Biochemist: The target is a bacterial DUF3703 domain-containing protein.

Target sequence: MTKRPLLRAAFEHELREALEAEARAELPRAWRHLERAHVLSQAFVGPHVRVHWRMLGYGWRRRDTREVWGQVARVLGAGPASWLGRAPVGNTGGADVGIFTPLPIPDDLRALLDAEG

Starting nanobody sequence: QVQLVESGGGVVQPGRSLRLSCAASGFTDETYNEGWYRQAPGKQRELVASIGGDGGDINYADSVKGRFTISRDNSKNTMYLQMNSLKPEDTAVYYCAKLTTTPRGRYKLYWGQGTQVTVSS

Computed backbone of the complex, before any changes:
């Protein structure tokens, strides 16, 4: 993302909002910010792995065993998927969505993904 | 109505300087990032310089580092690009861009119309 400052600014904003929402116990909002960060990060090895690491931590703190195990698999797979350009476009990253399942990208995120690329 | 207006483009000889301006009007939402992009004929649009909404996090493309300076005057709501030591390779249409968020957390990305910069002997 270093050559895409608009995308990086949005990505870091989503991660900050996720932490703030969790600190306020606004858990559905925190998760939605992590999902949005995941959508923005999929083409980039480091950020993609970083989001899944955050999702794993979230699942751990929430005692969500399904989410924890799903995120372990995704942390291991996210780097290769991004590096090969095979990450499923629009995937929100949660364990309740198939690893290979593409999803519709929200319009505001799609605009950012297209703007610098 | 929101608007970004670029100015300051033109035709100059190599080694000369230009200053581009991007005047923003009508914006009420928080600015997260803004910057300058350029597109040469037959090429993809590329980043030139960017600046964070708080004035920090300044980035430059490697090809312009040390020659170009991005800045912002909040009292005039205007962003600038000082372009020194211009080269023919800098010839392009230059666009300013602004990234905002709405109170609901949706991103809005705005582009200016572009200003032509031509560096020719």
């Amino acid at each position: 993302m270093t050559k895409r400052p608009l995308l990086r600014a949005a990505f870091e904003h989503e991660l900050r909002e996720a932490l703030e929402a969790e600190a306020r116990a606004e858990l559905p909002r925190a998760w939605r910010h992590l999902e949005r960060a995941h959508v923005l990060s999929q083409a980039f090895v480091g950020p993609h792995v970083r989001v899944h690491w955050r999702m794993l931590g979230y699942g751990w703190r929430r005692r969500d065993t399904r989410e924890v195990w799903g995120q372990v698999a995704r942390v291991l797979g996210a780097g290769p998927a991004s590096w090969l350009g095979r990450a499923p476009v629009g995937n929100t990253g949660g364990a309740d969505v198939g690893i290979f399942t593409p999803l519709p990208i929200p319009d505001d995120l799609r605009a950012l993904l297209d703007a610098e690329g | 109505q929101v608007q970004l207006v670029e100015s300051g483009g033109g035709v100059v000889q190599p080694g000369r300087s230009l200053r581009l301006s991007c005047a923003a009007s009508g914006f009420t939402d928080e600015t997260y990032n803004e910057g300058w992009y350029r597109q040469a004929p037959g090429k993809q649009r590329e980043l030139v310089a960017s600046i964070g909404g708080d004035g920090g996090d300044i980035n430059y493309a490697d090809s312009v580092k040390g020659r170009f300076t991005i800045s912002r005057d909040n009292s005039k709501n205007t962003m600038y690009l000082q372009m020194n030591s211009l080269k023919p390779e800098d010839t392009a249409v230059y666009y300013c861009a602004k990234l905002t968020t709405t109170p609901r957390g949706r991103y809005k990305l705005y582009w200016g119309q572009g200003t032509q910069v031509t560096v020719s002997s």

Structural biologist: Every binding outcome here is computed from a predicted structure, so neither structures nor outcomes are measured.

Biochemist: With Y to Q at position 107, does the binder hold the target more tightly than the starting design does?

Structural biologist: No, far less tightly, by prediction. Y107, in CDR3, lies against target A10, H13, E14, D108, L109 and L112, and hydrogen bonds to H13, E14 and the A10 backbone. Glutamine yields no reliable docking, probably because it cannot replace the ring's broad surface. The starting design remains the running best.

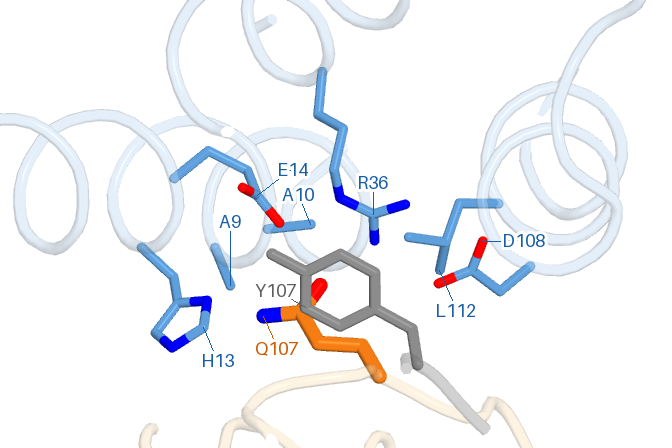
Y to Q at position 107, overlaid on the earlier pose, with the old side chain gray, the new orange, and target A9, A10, H13, E14, R36, D108 and L112 blue. Each close-up shows one of several predicted models, with close polar atoms joined by dashes; a bond that most other predictions lack is treated as absent in the text.

Biochemist: Is N to D at position 59 likely to harm binding?

Structural biologist: No, it is predicted to help, and becomes the running best. This CDR2 residue's hydrogen bond to target R8 turns into a salt bridge, plausibly a better match for arginine's positive charge. Binder D62 also gains a salt bridge to target K3, while binder D57 loses its bridge to R8 and binder Y37 stops packing against target E116.

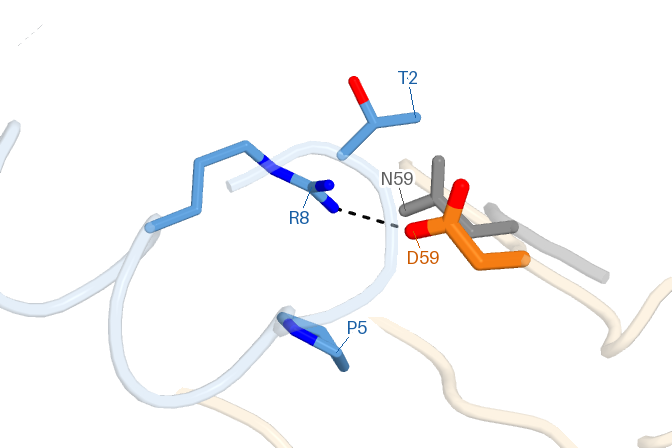
N to D at position 59, with target T2, P5 and R8.

Biochemist: If the running best acquires T to V at position 101, which way does binding move?

Structural biologist: Upward, the predictions say, so valine is carried forward. Threonine at this CDR3 position has no consistent target contact, and valine only grazes target H13. Replacing a hydroxyl with a methyl may suit the histidine ring, though so light a contact explains little.

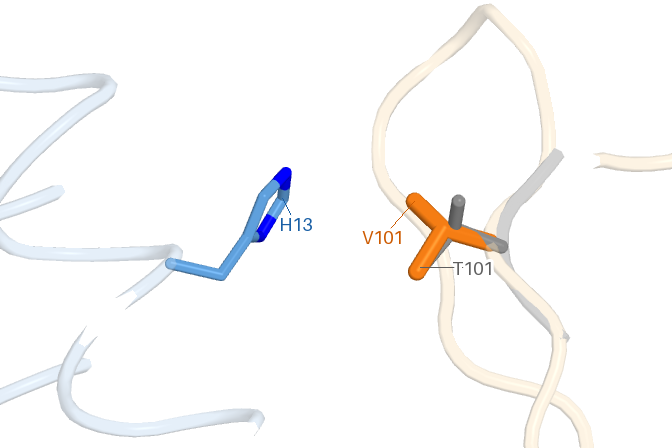
T to V at position 101, with target H13.

Biochemist: Is the variant with R to P at position 106 predicted to be the better binder?

Structural biologist: No, predicted worse, so arginine stays. Proline rests against target D108, which arginine merely brushes, and binder Y32, L99 and V101 add packing, while binder Y107 loses its hydrogen bond to target H13. The contacts give no clear cause; proline may constrain the CDR3 backbone unfavorably.

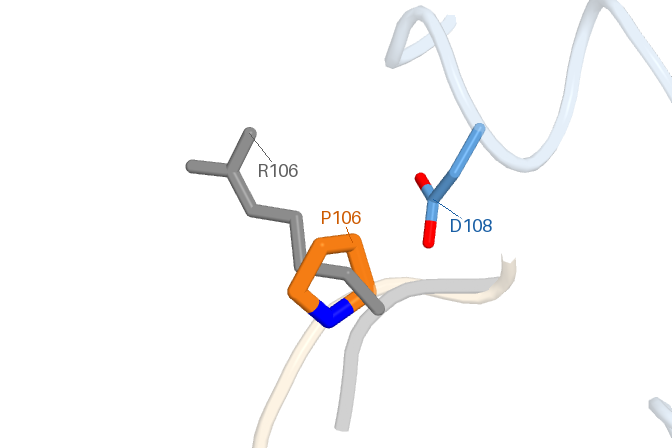
R to P at position 106, with target D108.

Biochemist: Is L to E at position 109 an upgrade?

Structural biologist: No, a large predicted downgrade, and it is dropped. Binder L109, in CDR3, nestles against target L6 and L112. With glutamate, the model cannot place the binder reliably. Burying a negative charge between leucines would cost it its surrounding water without supplying a partner.

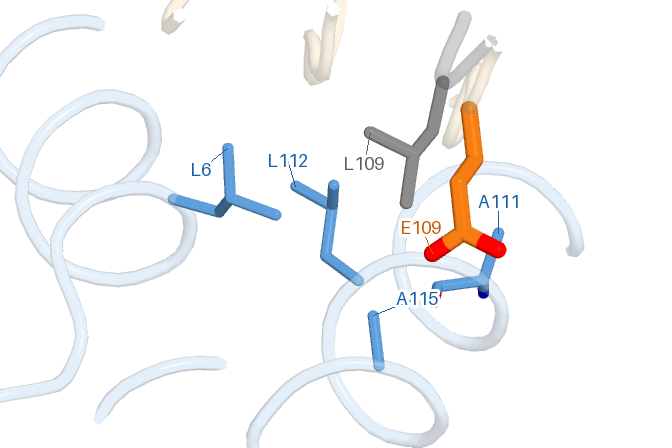
L to E at position 109, overlaid on the earlier pose, with target L6, A111, L112 and A115.

Biochemist: In which direction does R to K at position 106 shift affinity?

Structural biologist: Neither; predicted affinity is about unchanged, and the running best keeps arginine. Lysine sits more closely against target D108 than arginine does, to no evident benefit. Both are long, flexible and positive, which may make them interchangeable here.

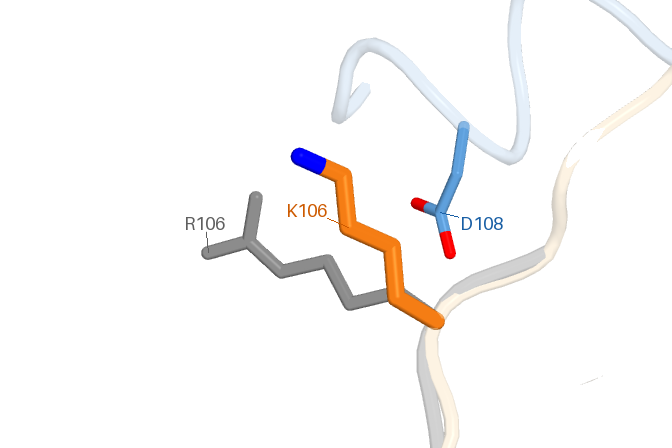
R to K at position 106, with target D108.

Biochemist: Does V to Q at position 101 give tighter binding than the running best?

Structural biologist: No, modelled binding is weaker, so valine stays. Glutamine turns a glancing contact with target H13 into a hydrogen bond, but binder Y107 loses its own bond to that histidine. Packing on target L112 also shifts from binder L109 to L99, and binder Y37 regains packing against target E116. Since valine beats both threonine and glutamine, this position seems to prefer a nonpolar group.

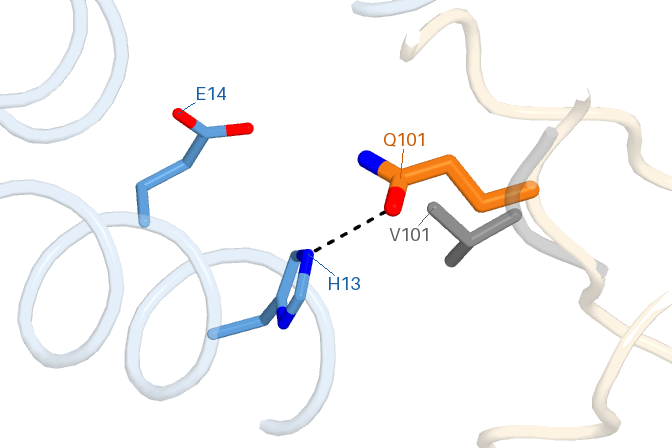
V to Q at position 101, with target H13 and E14.

Biochemist: Is Y to T at position 107 likely to be harmful?

Structural biologist: Yes, severely so in the predictions, and tyrosine is retained. Its ring spans the target helix carrying A10, H13 and E14 and the one carrying D108, L109 and L112. The threonine variant has no dependable bound arrangement, presumably because a short, branched side chain cannot fill that space.

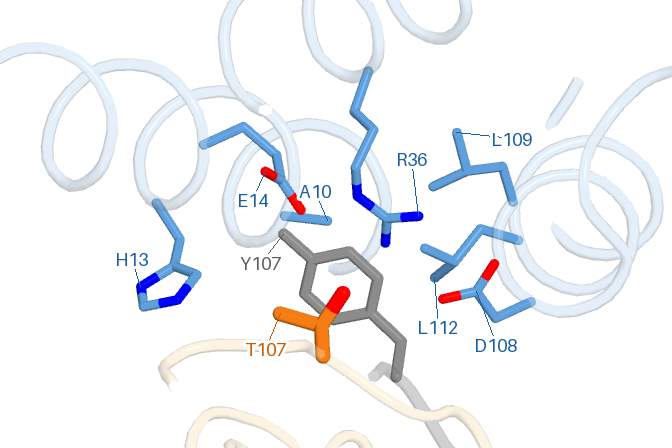
Y to T at position 107, with target A10, H13, E14, R36, D108, L109 and L112.

Biochemist: Suppose the running best takes on L to Y at position 99. Where does binding go?

Structural biologist: Sharply downward, as computed, so leucine stays. L99, in CDR3, contacts target L6, whereas the tyrosine variant cannot be positioned with confidence. I would infer that a bulky ring tipped with a hydroxyl fits this nonpolar spot poorly.

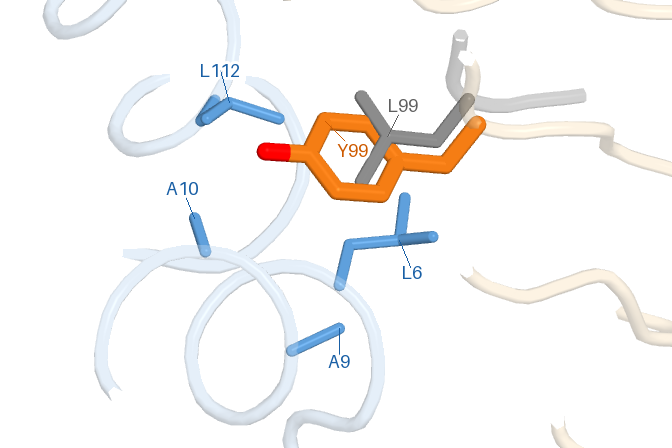
L to Y at position 99, with target L6, A9, A10 and L112.

Biochemist: Does L to V at position 99 make the better predicted binder?

Structural biologist: No, it is predicted far worse and is set aside. Again there is no trustworthy complex to inspect. Valine is nonpolar but shorter, and may not reach target L6 as leucine does. Hydrophobic character alone appears insufficient here.

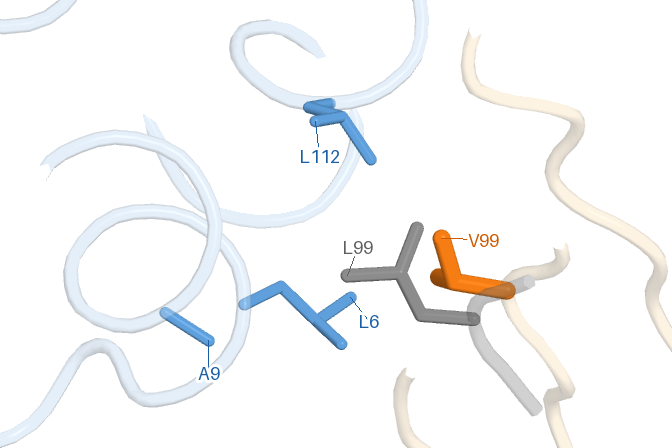
L to V at position 99, with target L6, A9 and L112.

Biochemist: Would Y to L at position 32 be an upgrade?

Structural biologist: Yes, a predicted upgrade, and this step gives the new running best. Either side chain at this CDR1 position leans on target H13. With leucine, though, binder V101 also settles against H13, and binder L99 reaches target L112. The smaller residue may let its neighbors seat more closely.

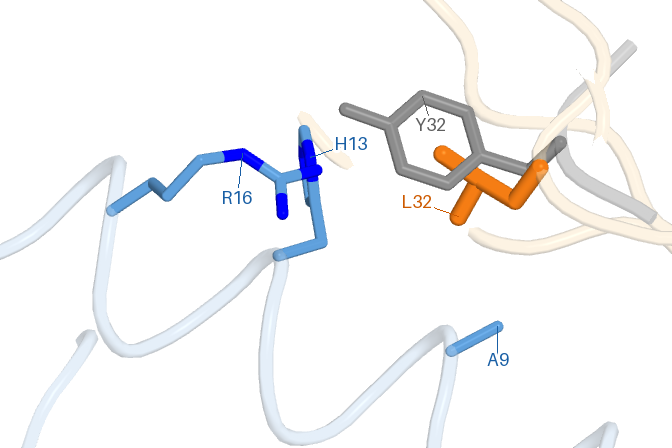
Y to L at position 32, with target A9, H13 and R16.

Biochemist: Predict how Y to R at position 107 shifts affinity.

Structural biologist: Downward; expected affinity drops steeply, so tyrosine stays. It still lies across both target helices, hydrogen bonding to E14 and the A10 backbone, while arginine produces no convincing complex. Target E14 and D108 might seem to invite a positive charge, but that apparently cannot make up for the ring's fit.

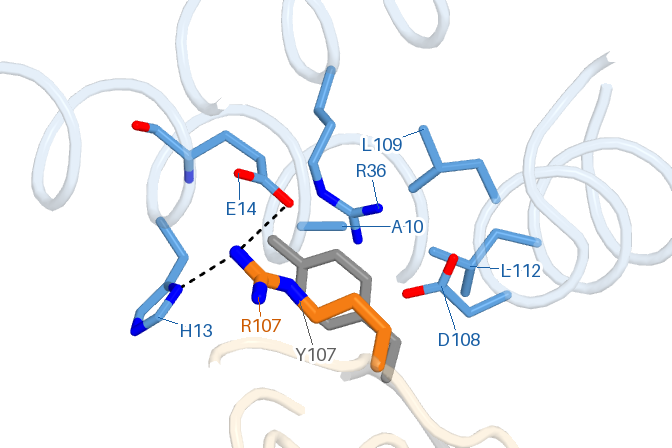
Y to R at position 107, with target A10, H13, E14, R36, D108, L109 and L112.

Biochemist: Does the variant with Y to F at position 107 bind more tightly than the running best?

Structural biologist: No, about as tightly in the model, so it is not adopted. Phenylalanine loses the side-chain hydrogen bonds to target A10 and E14, but keeps all the packing and the backbone hydrogen bond to target D108. Binder N33 also picks up target A9. Set beside glutamine, threonine and arginine, this suggests the ring matters much more than the hydroxyl.

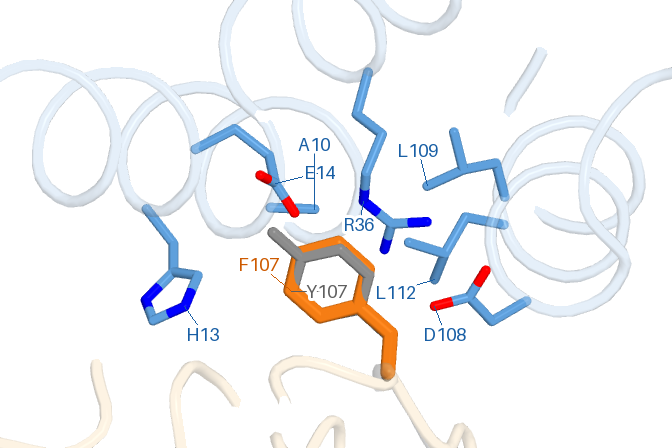
Y to F at position 107, with target A10, H13, E14, R36, D108, L109 and L112.

Biochemist: Is R to I at position 106 likely to hurt binding?

Structural biologist: No, it is predicted neutral, and arginine remains. In the current running best, arginine lies against target D108, and isoleucine does likewise. The positive charge therefore seems dispensable, even beside an aspartate, which also argues against lost charge as the explanation for proline's result.

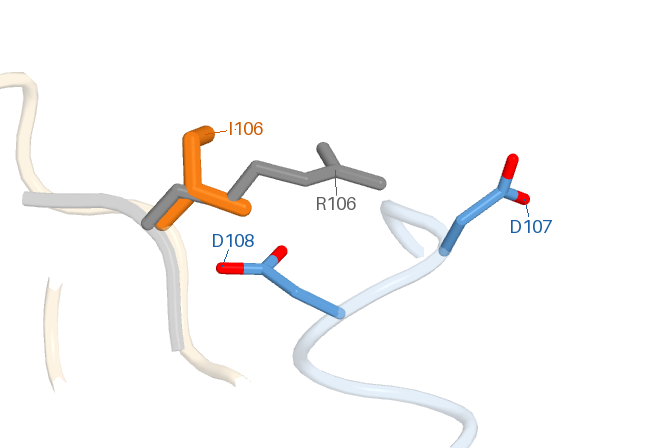
R to I at position 106, with target D107 and D108.

Biochemist: If we add D to G at position 57, which way would binding move?

Structural biologist: Probably nowhere; the prediction stays flat and the running best stands. This CDR2 aspartate only skims target R8, as does glycine. Its salt bridge disappears once binder D59 pairs with that arginine, so there is presumably little left to lose.

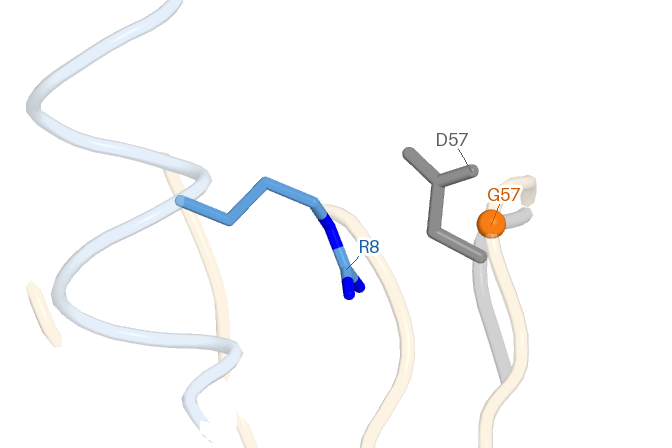
D to G at position 57, with target R8.

Biochemist: Is the variant with E to R at position 30 predicted to bind better?

Structural biologist: No, predicted comparable, so glutamate stays. E30, in CDR1, has only a faint contact with target H13. Arginine brings its positive charge near target R16 with no apparent penalty, perhaps because flexible side chains at the rim can move apart or be screened by water.

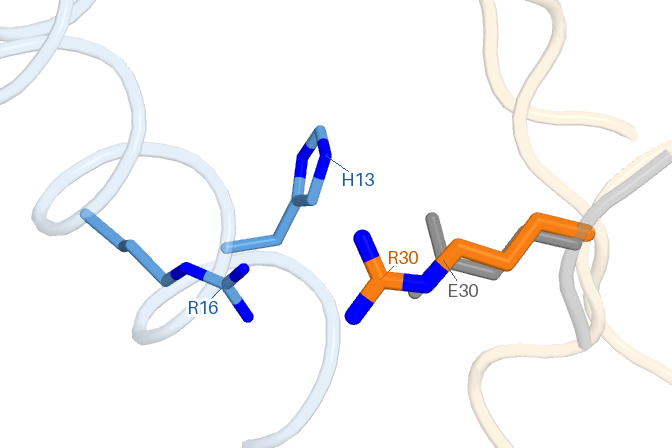
E to R at position 30, with target H13 and R16.

Biochemist: Does L to F at position 109 count as an upgrade?

Structural biologist: No, it is a computed downgrade, and leucine is kept. Phenylalanine still meets target L6 but trades target L112 for A115, and binder Y37 loses contact with L6. The larger, flatter side chain seems to disturb a cluster that leucine fits well.

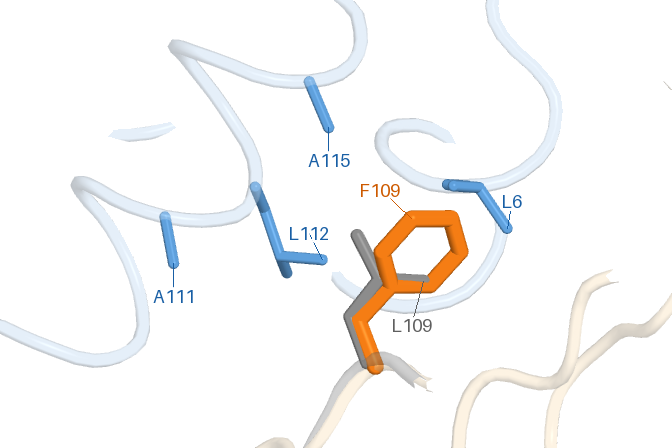
L to F at position 109, with target L6, A111, L112 and A115.

Biochemist: Which way does L to F at position 99 shift affinity?

Structural biologist: Downward; predicted affinity falls, and the mutation is left out. Phenylalanine keeps leucine's contacts with target L6 and L112 and adds A9 and A10. However, binder N33 comes away from target P5, and binder Y37 loses both its packing against target L6 and its hydrogen bond to target E116. The ring may gain its contacts at its neighbors' expense.

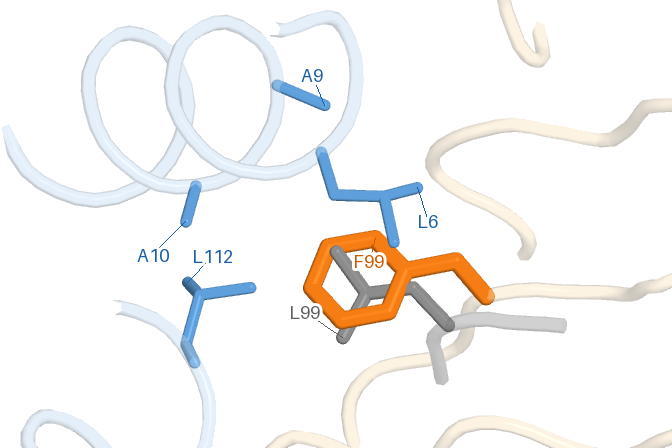
L to F at position 99, with target L6, A9, A10 and L112.

Biochemist: Which design is best overall?

Structural biologist: The one combining N to D at position 59, T to V at position 101 and Y to L at position 32. It is predicted to bind far better than the start, with a confidently modelled interface.

Final sequence: QVQLVESGGGVVQPGRSLRLSCAASGFTDETLNEGWYRQAPGKQRELVASIGGDGGDIDYADSVKGRFTISRDNSKNTMYLQMNSLKPEDTAVYYCAKLTVTPRGRYKLYWGQGTQVTVSS

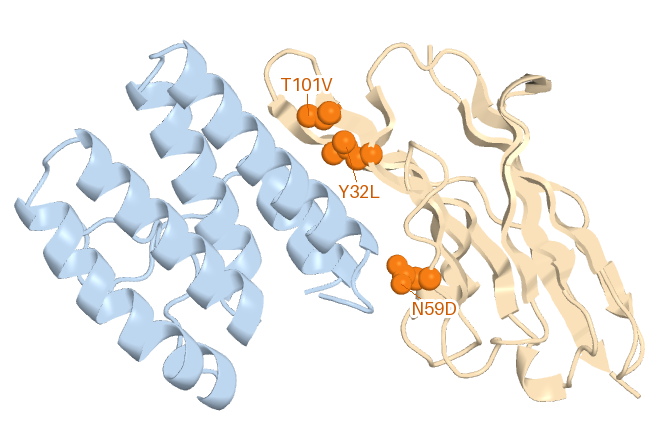
The whole final complex, with the target pale blue, the binder pale orange and side chains that differ from the start as orange spheres.

Biochemist: So what does this target want from a binder?

Structural biologist: The predictions favor an aromatic ring at binder position 107, tyrosine or phenylalanine, spanning the two target helices, and leucines at binder positions 99 and 109 against target L6 and L112. Around that core, they favor modest nonpolar side chains beside target H13, leucine at 32 and valine at 101, and an aspartate at 59 to pair with target R8. Binder positions 30 and 57 tolerate the mutations tried, and 106 accepts lysine or isoleucine.

They disfavor losing the ring at 107, going smaller or aromatic at 99, placing a negative charge or a ring at 109, polar side chains at 101, and proline at 106. An added contact or hydrogen bond does not by itself promise better predicted binding, so check what the neighboring residues give up for it.